The binder, a nanobody, covered a surface where an extended strand of its target ran beside a helical stretch. The target was an antibiotic biosynthesis monooxygenase from Gammaproteobacteria, or possibly one domain of it. All structures and binding effects described here were predicted, and none was measured.

Target sequence: MFIVTVVFEIKPEKLQNFMTEMLLQADNSLLLEPDCHQFDVCQETDEPNRVFLYEVYSNEPAFQVHLASEHFATFSAHTHEWINEKTVNTWLRS

Starting nanobody: QVQLVESGGGSVQAGGSLRLSCAASGTISDLDIVGWFRQAPGKEREGVAALRTKGGSTYYADSVKGRFTVSLDNAKNTVYLQMNSLKPEDTALYYCAATSFKVTSPNVFLAFDYWGQGTQVTVSA

Backbone model:
Amino acid sequence: MFIVTVVFEIKPEKLQNFMTEMLLQADNSLLLEPDCHQFDVCQETDEPNRVFLYEVYSNEPAFQVHLASEHFATFSAHTHEWINEKTVNTWLRS
Amino acid sequence: QVQLVESGGGSVQAGGSLRLSCAASGTISDLDIVGWFRQAPGKEREGVAALRTKGGSTYYADSVKGRFTVSLDNAKNTVYLQMNSLKPEDTALYYCAATSFKVTSPNVFLAFDYWGQGTQVTVSA
Repeated sequence: MFIVTVVFEIKPEKLQNFMTEMLLQADNSLLLEPDCHQFDVCQETDEPNRVFLYEVYSNEPAFQVHLASEHFATFSAHTHEWINEKTVNTWLRS
Repeated sequence: QVQLVESGGGSVQAGGSLRLSCAASGTISDLDIVGWFRQAPGKEREGVAALRTKGGSTYYADSVKGRFTVSLDNAKNTVYLQMNSLKPEDTALYYCAATSFKVTSPNVFLAFDYWGQGTQVTVSA
């Protein structure tokens, strides 16, 4: 399994809007991508504008399909101005 | 919303050179990373070259190192990709890409989230 973790730092005044879009994107990935197996959206307990994603794909090509999807492009177009920082890491699940 | 418009694509013989340009609708120094991706027919889109607008750090795919150079002209609000020693394998649709947010990722190409329409580069044997 190919694991992707994302941490966003979101502008506080846009957090509610971002969470709406992010949850929709998570649902779209699970519904529309057969090789997306898990997509968790989390907020840090004491800093809710810090959003953590835990994503599980069959393999790296499946993650590339996600990045090329129309629903990811739509999410990005709606949200990019609300993001201060994005950190992406990838892992292999042993 | 920043819009990205690529130009400079075309056809060239192997060993030739092309320079691609990417004009941004907003101020390019407000972006964190700008770069170039490509997609050949039947292949996944891949990162080619990227540049941080502040500090000037550059990133290249191994397949293009030494042949391609990414650069930025702030006065013209334009990112360039100089492609030298072109090979048939470089044939692809080339996309300009950017982020306005700060990227902290080991592979910066995974964090891009918006794209131009692309310009075709064709390299004949």

With each chain numbered sequentially, the binder's CDR3 loop lay along target Asn84 to Val88 and reached Ser76 and His80 on a helix. Binder framework residue Glu44 touched target Pro61 and Gln64. Each round applied replacements to the best design so far, called the template.

## Round 1

The model indicated that F101Y and Y114F, both in CDR3, strengthened the interface. Binder Tyr101 kept the phenylalanine's packing against target His80, Ile83 and Lys86, though not Asn84. Binder Phe114 still touched His80 and also reached Ser76. Shedding a hydroxyl may have let this ring settle along the helix, but neither replacement was tested alone. Both entered the template.

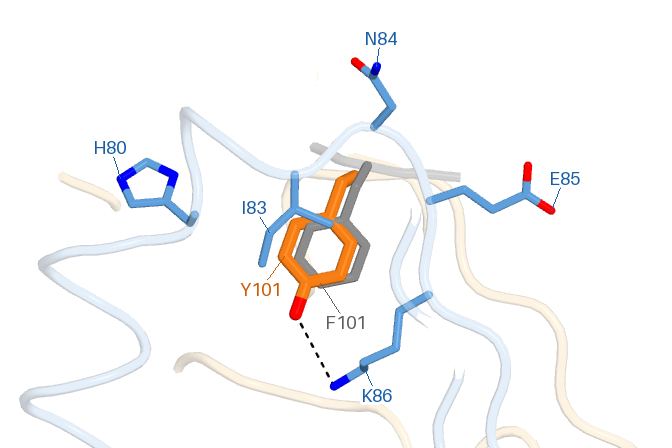
F101Y near target His80, Ile83 and Lys86, with the old side chain gray, the new one orange and target residues blue. The close-ups each come from a single predicted structure, whose polar contacts are dashed; a bond that most other predictions lack is treated as absent in the text.

## Round 2

Carrying Y101L, S105L and A111D, the binder was predicted to interact far more weakly than the template. No reliable bound arrangement emerged. The leucines removed the ring that had rested on target His80 and Ile83 and the serine hydroxyl that had bonded to the Val88 backbone, either of which could have mattered. The template stayed.

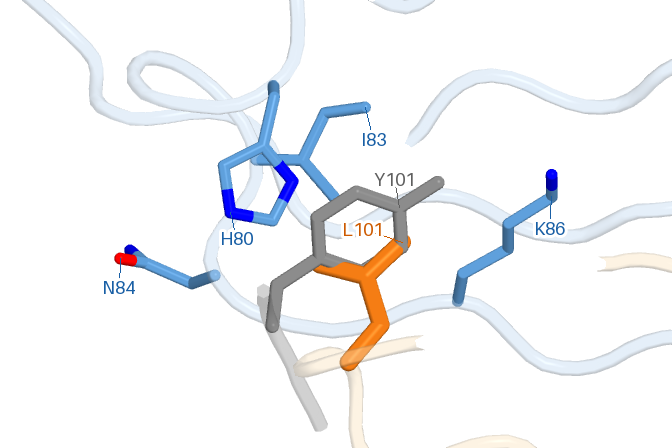
Y101L near target His80, Ile83 and Lys86.

## Round 3

Incorporating I33S and A111G was expected to boost affinity greatly. Binder position 33, in CDR1, made no lasting target contact before or after. Ala111 had only grazed target Lys86, whereas Gly111 hydrogen-bonded to it through the backbone. Binder Tyr101 also gained packing against target Glu85, and Lys102 formed a salt bridge with it.

Glycine's small size and flexibility may have helped the loop seat itself, although Ser33 could have contributed indirectly. Both were carried forward, despite some lost packing elsewhere and binder Glu44 approaching the like-charged target Glu60.

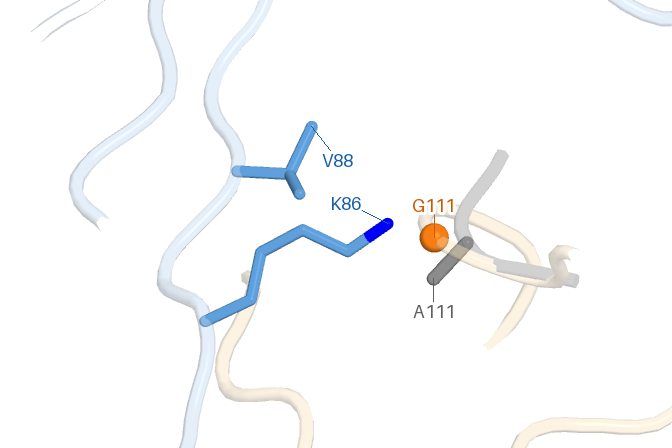
A111G near target Lys86 and Val88.

## Round 4

In the model, S33I, T104K and F114Y weakened the interface sharply. Binder Ile33 stayed clear of the target. Lys104 kept the threonine's backbone bonds to target Lys86 and Val88 and added a salt bridge to Glu85. Tyr114 hydrogen-bonded to His80 but lost the packing on Ser76 and Ala77, while binder Ser100 lost its own bond to His80. The new polar contacts apparently did not repay these losses, and the template was retained.

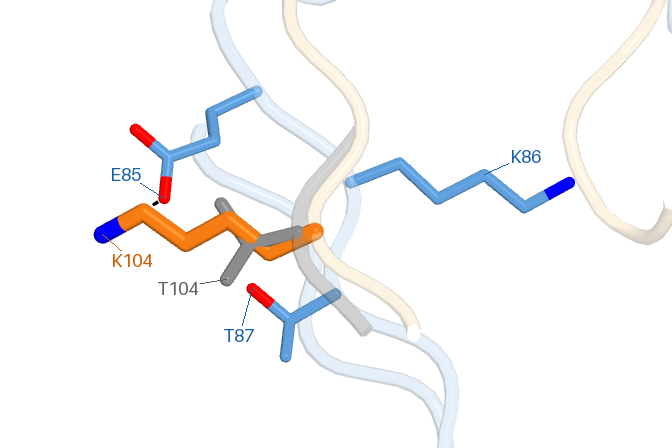
T104K near target Glu85, Lys86 and Thr87.

## Round 5

With T53V, K102P and F114Y, the predicted interaction fell far below the template's. Binder position 53, in CDR2, remained off the interface. Pro102 kept a backbone bond to target Lys86 but, being uncharged, lost the salt bridge to Glu85. Tyr114 again traded helix packing for a bond to His80. Binder Ser100 and Gly111 lost their hydrogen bonds too, suggesting a wider disturbance of the loop. None of the replacements was kept.

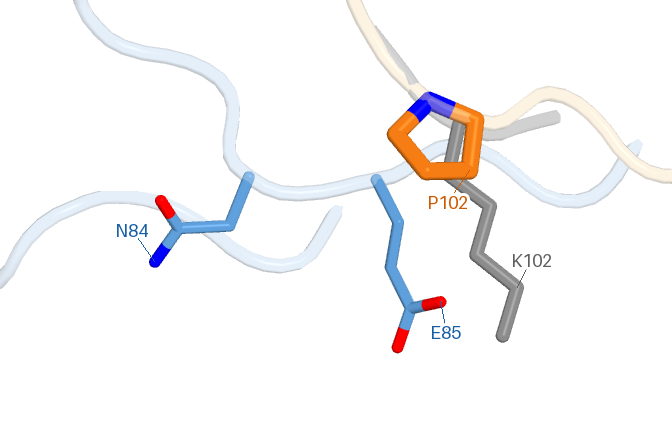
K102P near target Asn84 and Glu85.

## Round 6

Introducing Y101W, F112W and D113Y was predicted to reduce affinity steeply, and the model could not place the binder with confidence. In the template, binder Tyr101 hydrogen-bonded to target Lys86, Asp113 formed a salt bridge with it, and Phe112 only brushed Phe72. The larger rings removed the charge pair and may have crowded the loop. The template stood.

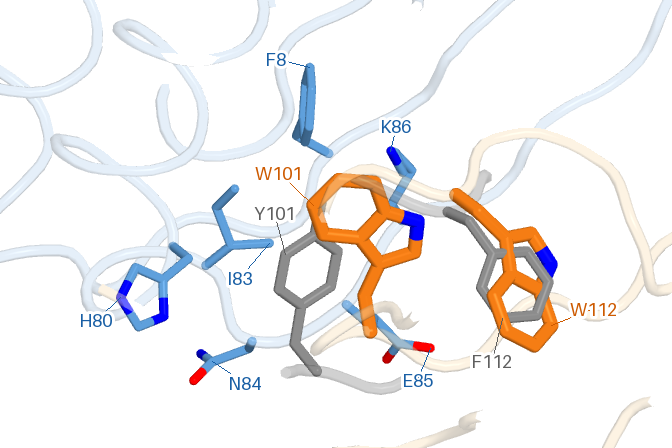
Y101W and F112W laid onto the template's pose, near target Phe8, His80, Ile83 and Lys86.

## Round 7

According to the model, G111W, F112D and D113H severely weakened the interface. With no dependable pose, the cause could only be inferred. Binder position 111 gained bulk beside target Lys86, position 113 lost the acid that had paired with that lysine, and position 112 lost a ring that may have supported the loop. The variant was set aside.

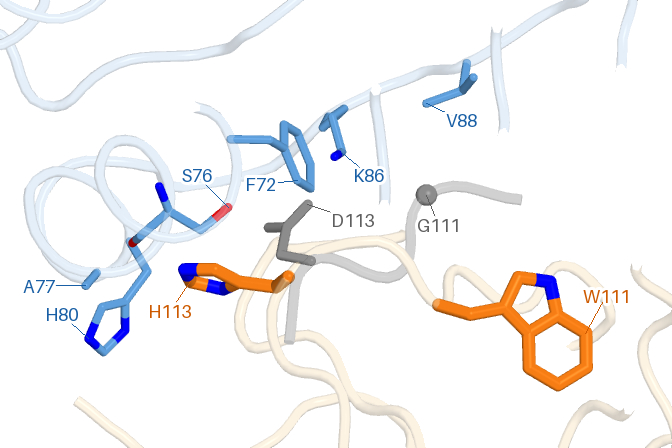
D113H and G111W laid onto the template's pose, near target Phe72, Ser76 and Lys86.

## Round 8

Bearing S100G and D113N, the binder formed a much weaker computed interaction than the template. Binder Gly100 had no hydroxyl to bond with target His80. Asn113 touched Ser76 but, as a neutral amide, could not preserve the salt bridge to Lys86. Binder Tyr101 and Lys102 also lost contacts along the strand, so these small polar side chains may have steadied their neighbors. The template was unchanged.

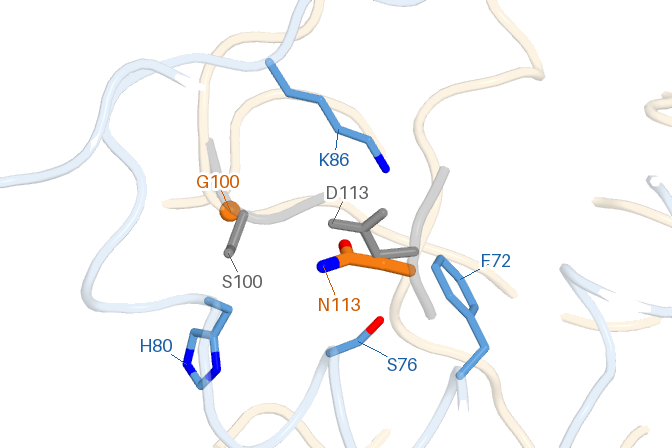
D113N and S100G near target Ser76, His80 and Lys86.

## Round 9

Incorporating T53V, T99V and L110V was expected to raise affinity. Neither binder position 53 nor 99 touched the target consistently, before or after. In CDR3, the shorter Val110 kept the leucine's hydrophobic contact with target Val88 but no longer reached Thr90, and binder Lys102 lost its salt bridge to Glu85. The contacts did not explain the gain, which may have come from within the binder. All three valines joined the template.

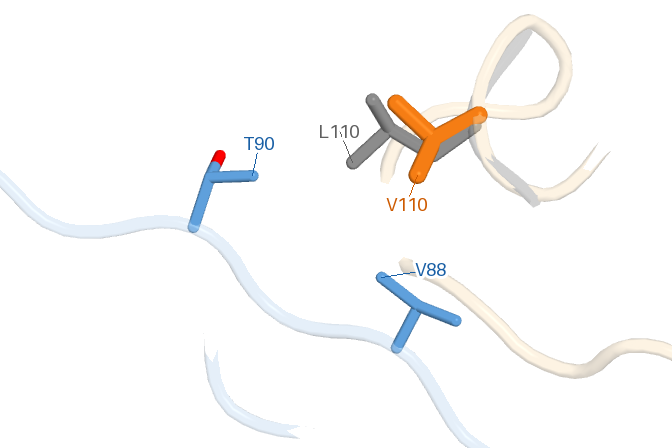
L110V near target Val88 and Thr90.

## Round 10

The model suggested that T104A, V110S and G111Y greatly weakened the interface. Binder Ala104 kept its backbone bonds but stopped packing on target Thr87, and polar Ser110 barely reached Val88. Tyr111 retained the backbone bond to Lys86, showing that this bond did not require glycine. Thinner packing along the strand was a plausible cause, and the template remained.

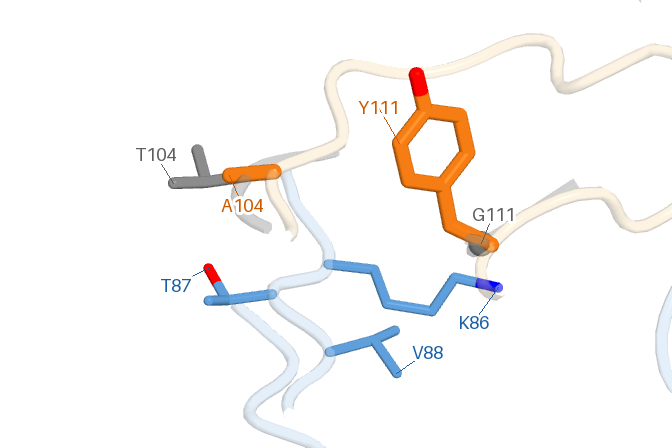
T104A and G111Y near target Lys86, Thr87 and Val88.

## Round 11

Carrying D113E and F114I, the binder was predicted to engage far more weakly than the template. The longer binder Glu113 kept the salt bridge to target Lys86 but packed on Leu67 and Phe72 instead of Ser76. Ile114 lost the ring's hold on Ser76, Ala77 and His80. The binder shifted, and its Ser100 no longer bonded to His80. Preserving the charge was not enough here, so neither replacement advanced.

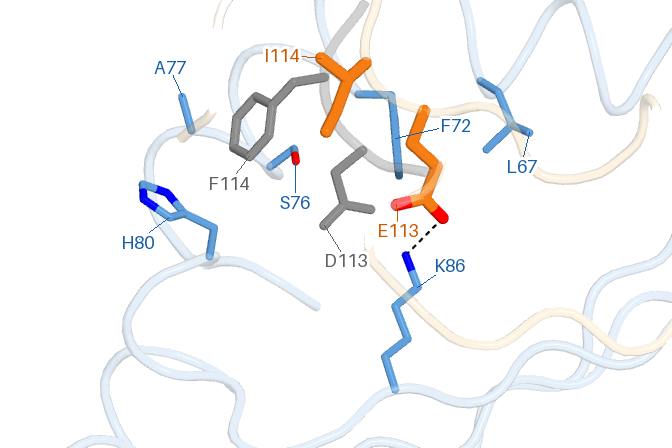
D113E and F114I near target Leu67, Phe72, Ser76, His80 and Lys86.

## Round 12

Adding P106I and F114D was expected to lower affinity substantially. Binder position 106 only skimmed target Val88 and Asn89 with either side chain. The short, charged Asp114 barely met Ser76, leaving the phenylalanine's patch uncovered. Binder Ser100 and Ser105 lost their hydrogen bonds, perhaps partly because proline no longer stiffened the loop. Although the salt bridge from binder Lys102 to target Glu85 returned, the template stayed.

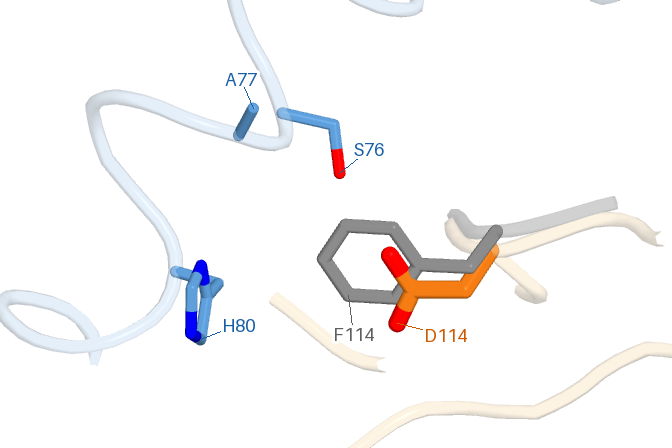
F114D near target Ser76, Ala77 and His80.

## Round 13

In the model, T104K and F114Y weakened the interface markedly. As in round 4, binder Lys104 paired with target Glu85, while Tyr114 bonded to His80 and left Ser76 and Ala77. Binder Ser100 again lost its bond to His80, possibly through competition with the tyrosine, and Val103 lost its packing on Lys86. The pair was thus unfavorable even without S33I and was not adopted.

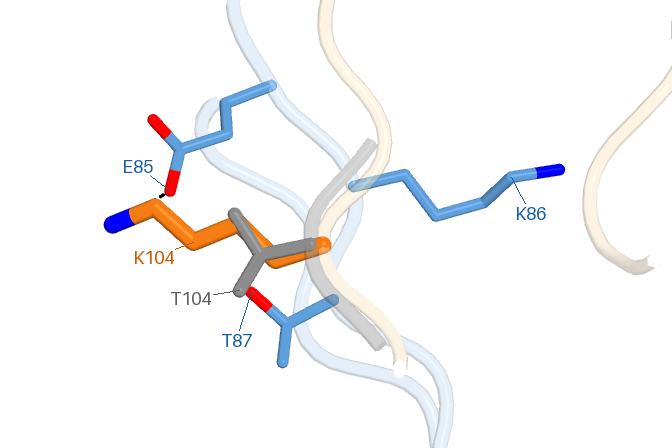
T104K near target Glu85, Lys86 and Thr87.

## Round 14

With D113N and F114L, the binder's modelled interaction was much weaker than the template's. No trustworthy pose was found. The replacements removed both the charge facing target Lys86 and the flat ring against Ser76, Ala77 and His80, for which a branched leucine may have been a poor substitute. The template held.

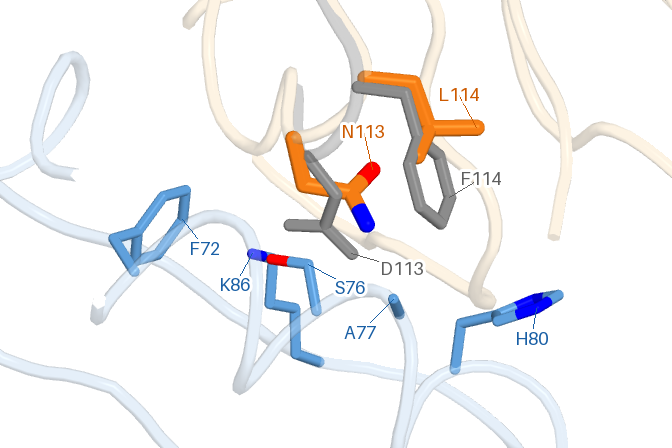
D113N and F114L laid onto the template's pose, near target Ser76, Ala77, His80 and Lys86.

## Round 15

Incorporating D113K and F114L was predicted to cut affinity sharply, again without a settled pose. A lysine at binder position 113 would be expected to repel target Lys86, which the aspartate had attracted. Because this round and the previous one shared Leu114, the effect of charge could not be separated from loss of the ring. Neither replacement was kept.

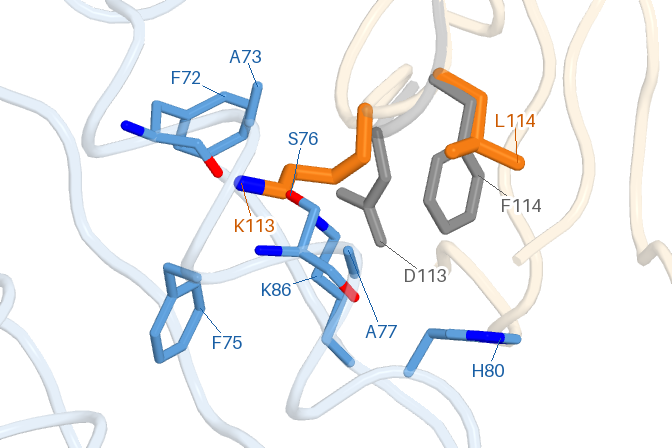
D113K and F114L laid onto the template's pose, near target Phe72, Ser76, His80 and Lys86.

## Round 16

The model indicated that Y101K and G111Q weakened the interface drastically, leaving the binder's position uncertain. Binder Lys101 put a flexible, positive side chain where a ring had packed on target His80, Ile83, Glu85 and Lys86. Gln111 added bulk where glycine had approached Lys86. Either could have unseated the loop, and the template was retained.

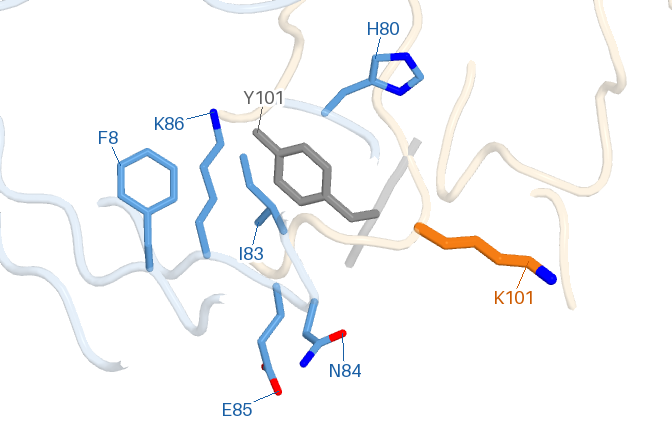
Y101K laid onto the template's pose, near target His80, Ile83, Glu85 and Lys86.

## Round 17

Bearing K102R and S105K, the binder had a far weaker predicted interaction than the template. Binder Arg102 reproduced the lysine's packing on target Glu85 and backbone bond to Lys86. Lys105, however, lost the serine's hydrogen bond to the Val88 backbone and hardly touched that residue. This made position 105 the likelier cause, though it was not isolated. The template stayed.

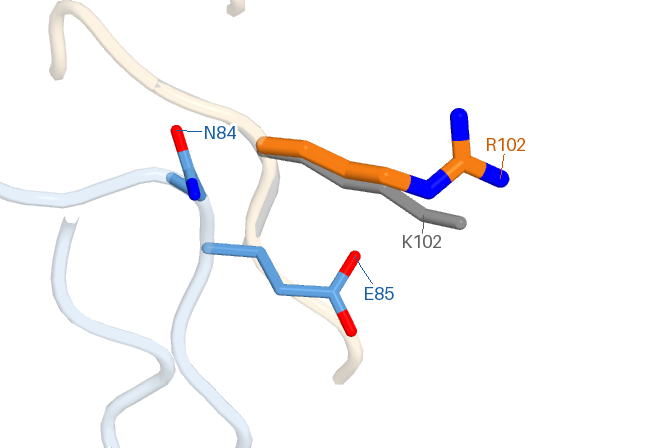
K102R near target Asn84 and Glu85.

## Round 18

Introducing S100Y, G111W and F114A was expected to reduce affinity greatly. Binder Tyr100 packed on target His80 in place of the serine's hydrogen bond, while Trp111 and Ala114 made no sustained target contact. Binder Asp113 also lost its salt bridge to Lys86. New packing near target Phe63, Ala68 and Phe72 apparently could not compensate, and the variant was dropped.

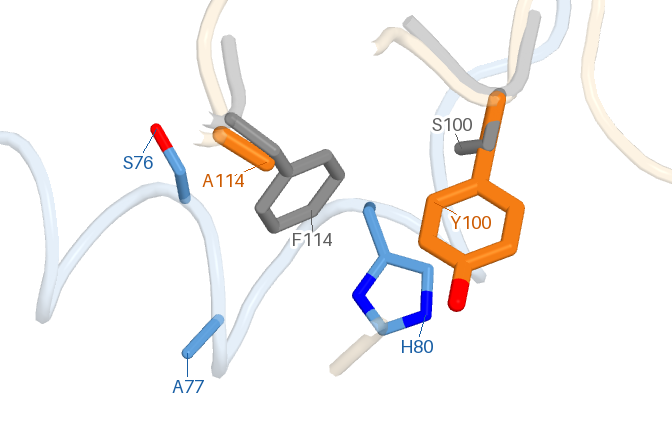
F114A and S100Y near target Ser76, Ala77 and His80.

## The resulting design

The best design came from round 9 and carried I33S, T53V, T99V, F101Y, L110V, A111G and Y114F. It was predicted to bind far better than the starting nanobody, with a confidently modelled interface.

Final nanobody: QVQLVESGGGSVQAGGSLRLSCAASGTISDLDSVGWFRQAPGKEREGVAALRVKGGSTYYADSVKGRFTVSLDNAKNTVYLQMNSLKPEDTALYYCAAVSYKVTSPNVFVGFDFWGQGTQVTVSA

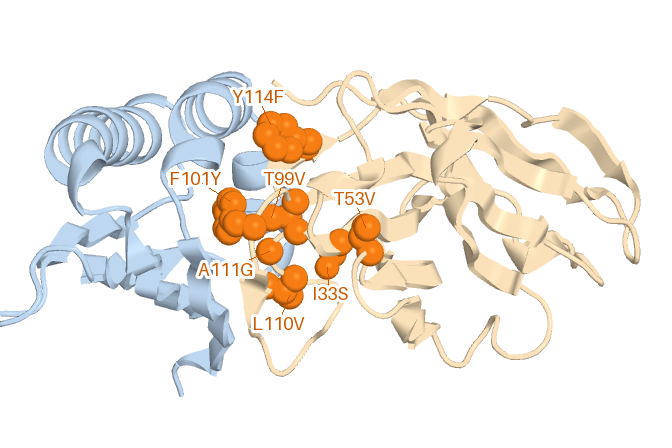
The whole final complex, with the target pale blue, the binder pale orange and side chains that differ from the start as orange spheres.

The predictions favored a CDR3 that gripped both strand and helix, although grouped replacements made each position's preference an inference. Along the strand, binder Lys102 and Thr104 supplied backbone bonds to target Lys86 and Val88, with the threonine also packing on Thr87. The favored side chains nearby were a small hydroxyl at binder position 105 for the Val88 backbone, a compact hydrophobic group at 110 against Val88, and glycine at 111 beside Lys86.

Toward the helix, the predictions favored binder Ser100 bonding to target His80, Tyr101 spanning His80, Ile83 and Lys86, the short acid Asp113 pairing with Lys86, and Phe114 covering Ser76, Ala77 and His80. They disfavored combinations that removed the ring at 101 or 114, restored the hydroxyl at 114, enlarged 105 or 111, or altered Asp113. A salt bridge to target Glu85 appeared dispensable, and gaining one did not offset lost contacts with the helix.